Shaping a minibinder to a winged helix-turn-helix domain

The surface covered by the binder ran from a glutamate-rich helix end, across a leucine-bearing loop, to a neighboring helix and strand. It belonged to a winged helix-turn-helix domain-containing protein from Halobacteriales, and an 86-residue minibinder met it with its third and fourth helices. Every structure and binding effect described here was predicted by a model, and none is an experimental finding.

Target sequence: MDRQSAHWMKREDERILEFLEEEGLSTASLISREVFESVSMGHVRERLHMLAGAELVGSLTTDRTHWELTQAGQRYLDGDLDAENQPRPRLGRVLRND

Starting binder: MKSLEELIRLLAEYGGISEEDARRVFEAASRSSDPAVKEKFEAAVLLLELVARARRRGEPPPDERVTARAMRSLNRLVRRRVFGEQ

The predicted pose of the binder on its target:
Amino acid sequence: MDRQSAHWMKREDERILEFLEEEGLSTASLISREVFESVSMGHVRERLHMLAGAELVGSLTTDRTHWELTQAGQRYLDGDLDAENQPRPRLGRVLRND
Amino acid sequence: MKSLEELIRLLAEYGGISEEDARRVFEAASRSSDPAVKEKFEAAVLLLELVARARRRGEPPPDERVTARAMRSLNRLVRRRVFGEQ
Repeated sequence: MDRQSAHWMKREDERILEFLEEEGLSTASLISREVFESVSMGHVRERLHMLAGAELVGSLTTDRTHWELTQAGQRYLDGDLDAENQPRPRLGRVLRND
Repeated sequence: MKSLEELIRLLAEYGGISEEDARRVFEAASRSSDPAVKEKFEAAVLLLELVARARRRGEPPPDERVTARAMRSLNRLVRRRVFGEQ
């Protein structure tokens, strides 16, 4: 099982995607608390927005508090999708909540 | 207003567990002070309420895979953190 990550992805992104695969719909607060020892909720939220820009995760609600793995995200974890071929998230725009 | 019994039945259905086990899990999660259990329970109830509403209205429910994953996750978390199971 060899995953094909994109150049913009960080190590935390793999952990977030794996948590969503196992645990399902989750908040940034839950992910930060359960997955990481020292990664803040704010950083997790930043990564979730980046992953959403690449369509690897999606938000169930318009307030973007609850996150789920998409089919593309599942295929990425299964080694069946090259994340470099996904839409390219734009760091500045994602962080500005555009 | 949704009946508690309907939500428990849906938890059993999507979680792939008995109604007896779903009741135990639902009641334990609703009373838990563990932040992870509370947050997971809130996500689960959100999905179950959407499913119940969609069924009453004859509308498409949320993605079944998303719902099932959330219910199985709640069940595992409660068993591990509240019931002390492995």

Substitutions always refer to the binder. Each mutant was built on the running best and compared with it, beginning with the starting design.

We began with K40H/L46D in helix 3. K40 had hydrogen-bonded to the target backbone at E23 and L25, while L46 rested against target L60 and H66. Predicted binding was much weaker, with no reliable pose. Lost lysine reach or a charge replacing a hydrophobic contact could each have been responsible.

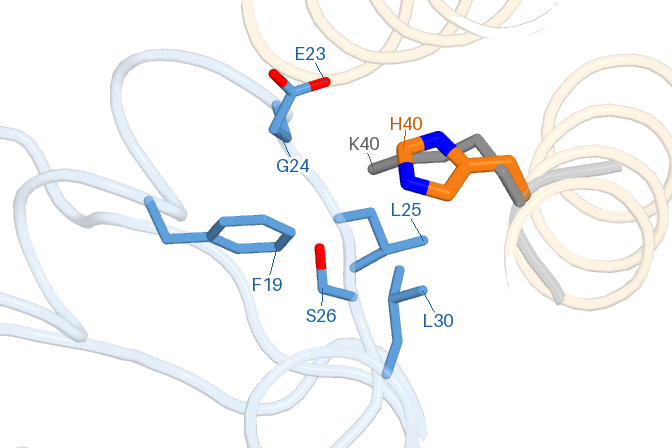
K40H overlaid on the starting pose near target E23 and L25, with the old side chain gray, the new one orange and target residues blue. Dashes in these pictures mark polar contacts in a single prediction; only those that persist from model to model count as bonds in the text.

R65E reversed the charge of a helix 4 residue that only grazed target Q71. It was predicted to destabilize the complex severely, and the binder's placement became uncertain. So slight a contact could not explain this, though the acidic target may have repelled the added negative charge.

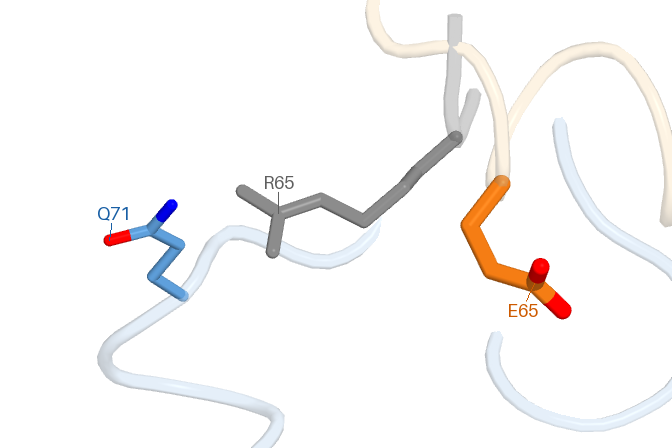
R65E beside target Q71.

R69Y replaced an arginine that lay against target E21 and G24 and hydrogen-bonded to the E21 backbone and Q74. Predicted binding fell sharply. No dependable pose emerged, perhaps because tyrosine could not bridge both partners as arginine's branched tip had.

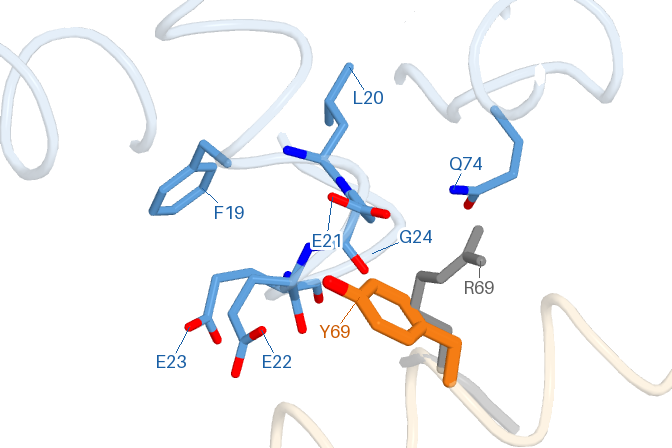
R69Y overlaid on the starting pose near target E21, G24 and Q74.

Further along helix 4 came R76Y. The arginine formed salt bridges with target E22 and E23 and a hydrogen bond to the E22 backbone. This mutant had far weaker predicted binding and no settled pose. A neutral ring was probably a poor partner for two carboxylates.

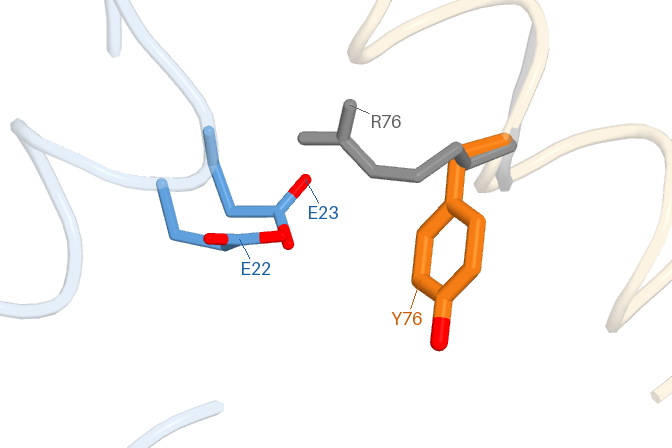
R76Y overlaid on the starting pose near target E22 and E23.

L47V shortened a helix 3 side chain nestled against target L25 and L60. Predicted binding was essentially unchanged, and the running best stayed. Valine only brushed those leucines, suggesting that close packing here was dispensable.

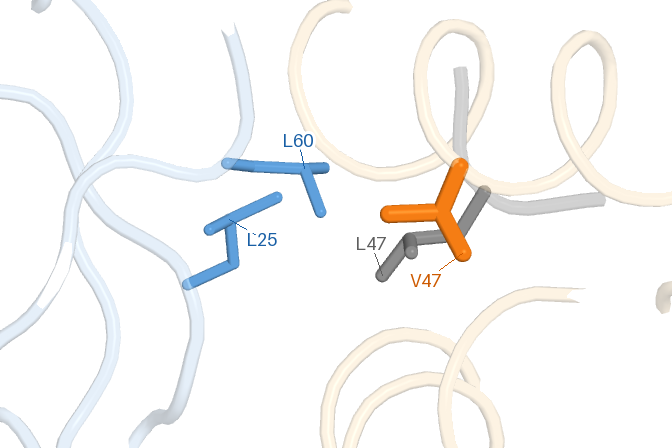
L47V beside target L25 and L60.

S73R/R76K altered two neighbors on helix 4. S73 sat against target E23, hydrogen-bonding to its side chain and backbone, and R76 paired with target E22 and E23. The combination was predicted to destabilize the complex greatly, leaving no trustworthy pose. Arginine may have crowded the serine's site, or lysine may have bridged the glutamates poorly; the two effects could not be separated.

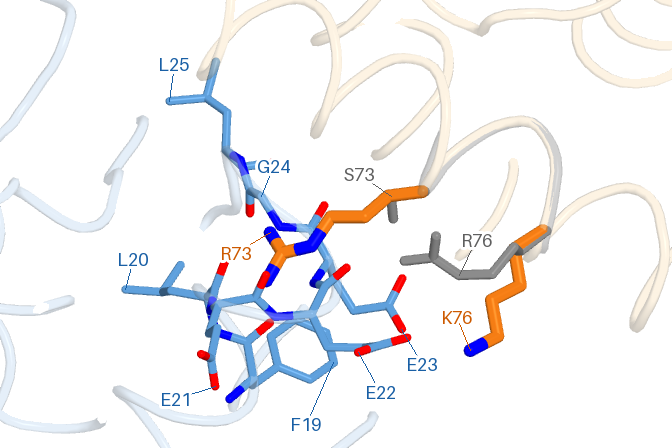
S73R/R76K overlaid on the starting pose near target E22 and E23.

K40Q changed, on its own, the lysine that bonded to the target backbone at E23 and L25. Much weaker predicted binding followed, without a clear pose. Glutamine can donate hydrogen bonds, so the missing ingredient was probably charge or reach.

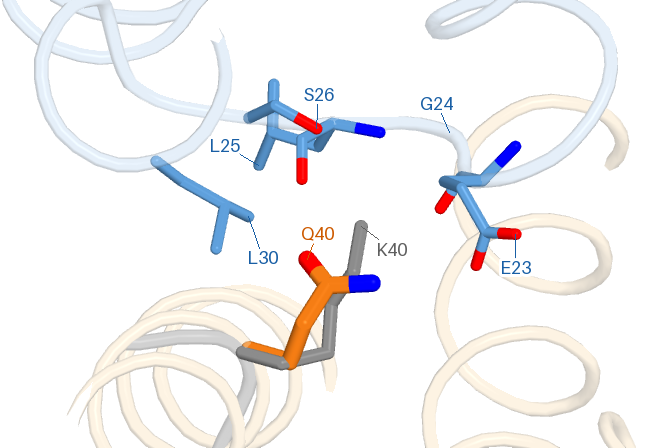
K40Q overlaid on the starting pose near target E23 and L25.

A70H enlarged a helix 4 residue that just skimmed target E23. The complex was predicted to be strongly destabilized. The model could not place the binder with confidence, possibly because the ring needed more room than the target loop allowed.

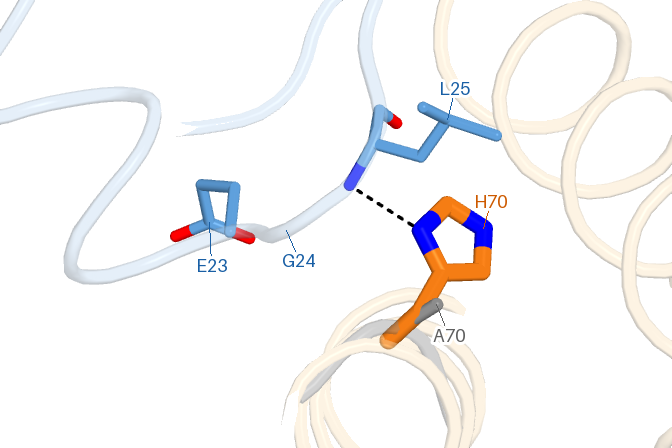
A70H beside target E23, G24 and L25.

With L47F, an aromatic ring replaced the leucine lying on target L25 and L60. Predicted binding was far weaker, and no firm pose was found. Since valine had been tolerated, excess bulk seemed the likely cause.

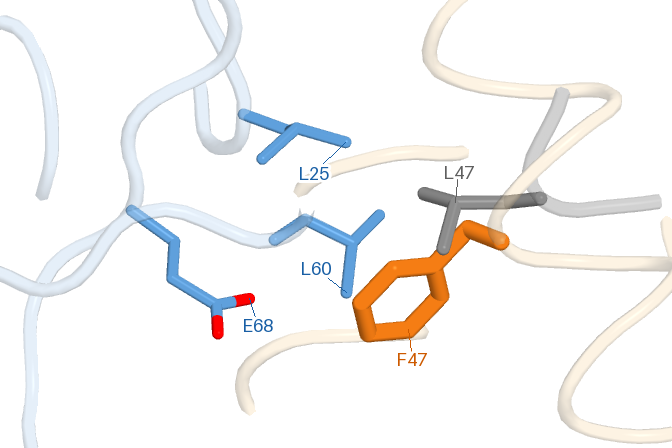
L47F beside target L25 and L60.

E64P/V66T changed the beginning of helix 4, where E64 had no lasting target contact and V66 leaned on target E68. Predicted binding was much stronger, and this mutant became the running best. P64 stayed clear of the target, while T66 packed against target G24 and E68 and hydrogen-bonded to E68. Elsewhere, binder K40 gained a salt bridge to target E23, binder E39 lost its hydrogen bonds to target T27, S29 and L30, and binder D63 approached the like-charged target E68. The new hydroxyl may have helped, as may a proline that stiffened the helix start and removed a negative charge, but neither was tested alone.

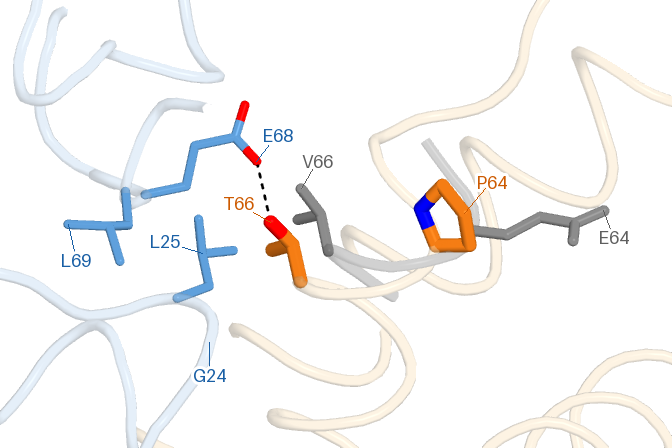
E64P/V66T with target G24, L25 and E68.

On this background, R65W replaced an arginine now in faint contact with target Q74. It was predicted to destabilize the complex heavily, and the pose became unreliable. As with glutamate, a positive charge was gone, which may have mattered at a distance.

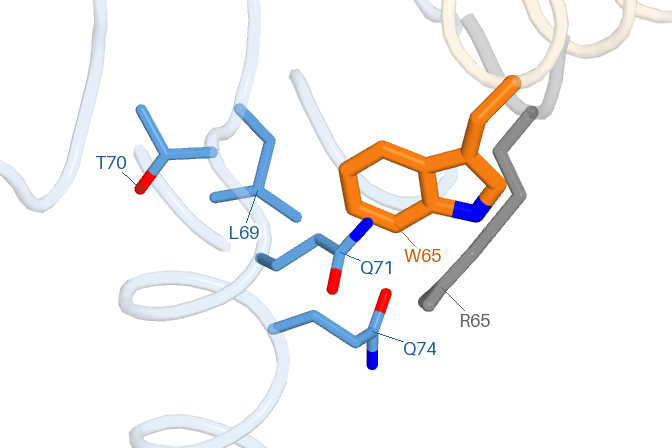
R65W beside target Q71 and Q74.

R65Y put a smaller, more polar ring in place of the same arginine by target Q74. Predicted binding dropped steeply. Tyrosine made no steady target contact and binder T66 left target G24, although binder E39 recovered its hydrogen bonds and D63 moved away from target E68. These mixed shifts did not explain the loss, but all three replacements at position 65 had removed its positive charge.

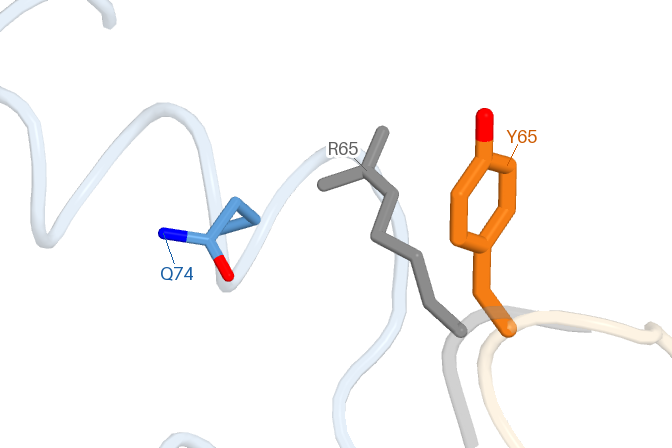
R65Y beside target Q74.

S73H exchanged the serine that touched and hydrogen-bonded to target E23. Predicted binding was much weaker, with no convincing pose. Together with the earlier arginine mutant, this suggested a site with room for only a small side chain.

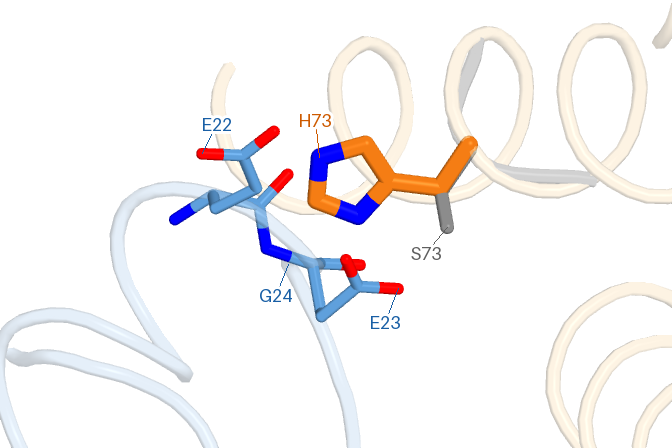
S73H overlaid on the running best's pose near target E22, E23 and G24.

A36L extended a helix 3 residue that scarcely reached target E34. It was predicted to stabilize the complex and was carried into the running best. Leucine packed against target L30 and E34, probably covering nonpolar surface that alanine had left exposed.

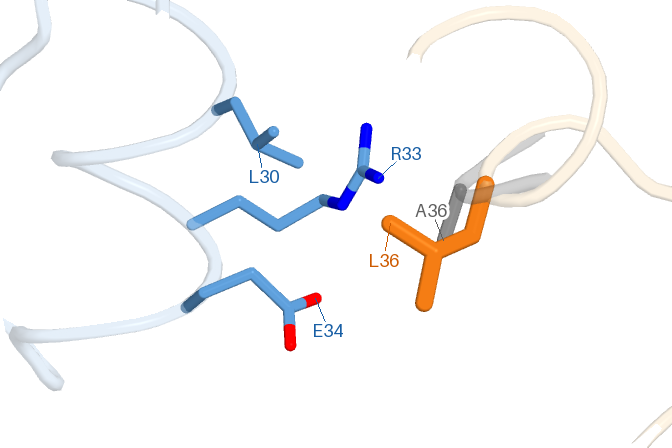
A36L beside target L30, R33 and E34.

A70T revisited the alanine, now lightly touching target E23 and G24. Predicted binding was stronger, and the running best took on this substitution too. Threonine hydrogen-bonded to the target L25 backbone. Binder E39 regained its bonds to target T27 and S29, and binder R76 its bond to the E22 backbone, while binder T66 and R69 lost their packing against target G24. Unlike histidine, threonine apparently offered a polar group compact enough to fit.

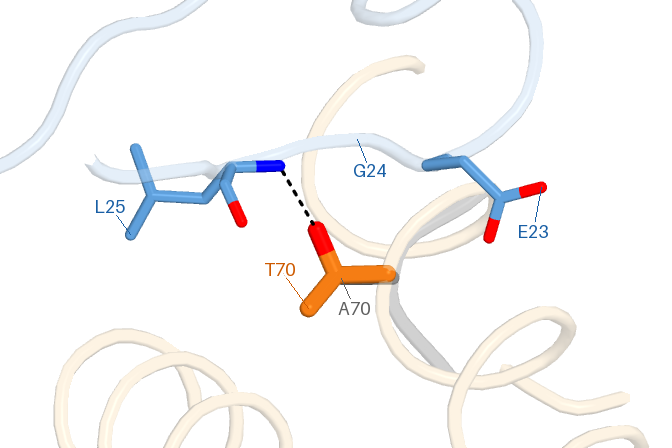
A70T beside target E23, G24 and L25.

K40T shortened the lysine that still bonded to the target E23 backbone. The substitution was predicted to destabilize the complex substantially. Threonine merely grazed target L30, and binder L47 lost its packing against target L60. Like glutamine and histidine, threonine lacked lysine's long, charged arm, the likely requirement here.

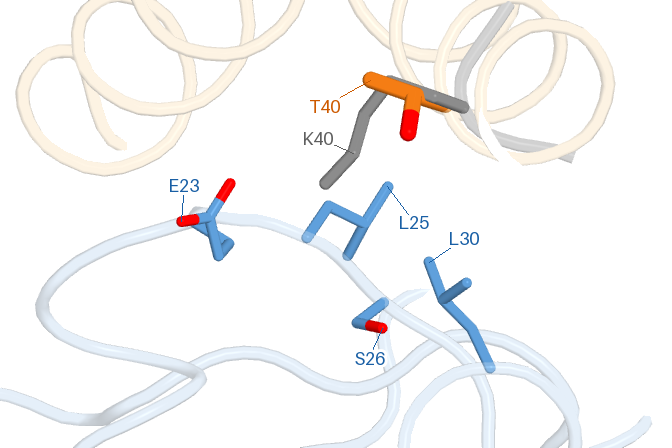
K40T beside target E23, L25 and L30.

L46I moved the branch point of the leucine resting on target H66. Predicted binding stayed about level, so the substitution was not kept. Isoleucine contacted target T61 as well as H66, suggesting that either hydrophobic shape served.

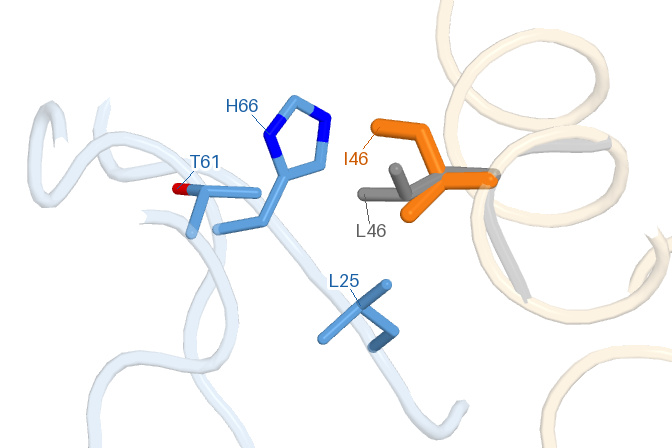
L46I beside target T61 and H66.

The best design overall was therefore A36L/E64P/V66T/A70T, with a confidently modelled interface and much stronger predicted binding than the start.

Final binder: MKSLEELIRLLAEYGGISEEDARRVFEAASRSSDPLVKEKFEAAVLLLELVARARRRGEPPPDPRTTARTMRSLNRLVRRRVFGEQ

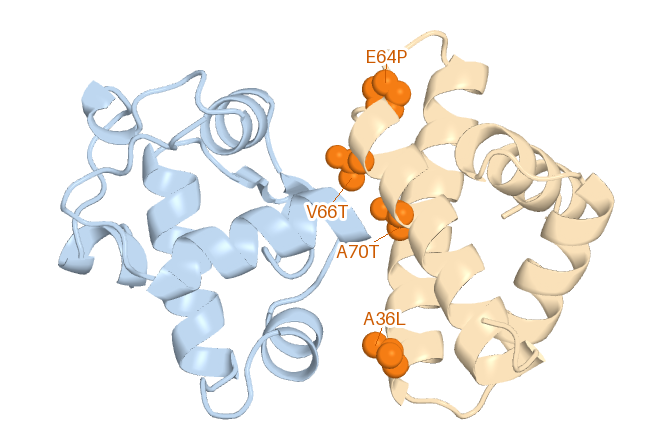
The final complex, with the target pale blue, the binder pale orange and the side chains that differ from the start as orange spheres.

For this target, the predictions favored long, positive side chains around the acidic stretch from E21 to E23: lysine at binder position 40 and arginine at 69 and 76. They also favored arginine at 65, despite its sparse contacts. Close to the target, they preferred small hydroxyl-bearing residues, with serine at 73 for target E23, threonine at 70 for the L25 backbone and, tested only alongside proline at 64, threonine at 66 for target E68.

On helix 3, the predictions favored aliphatic side chains: leucine at 36 against target L30 and E34, leucine or isoleucine at 46 by target H66, and leucine or valine at 47 by target L25 and L60. Binder E39 supplied polar contacts to target T27, S29 and R33, though it was never varied. The changes to avoid, according to the model, were removing those positive charges and putting bulky rings at 47, 70 or 73.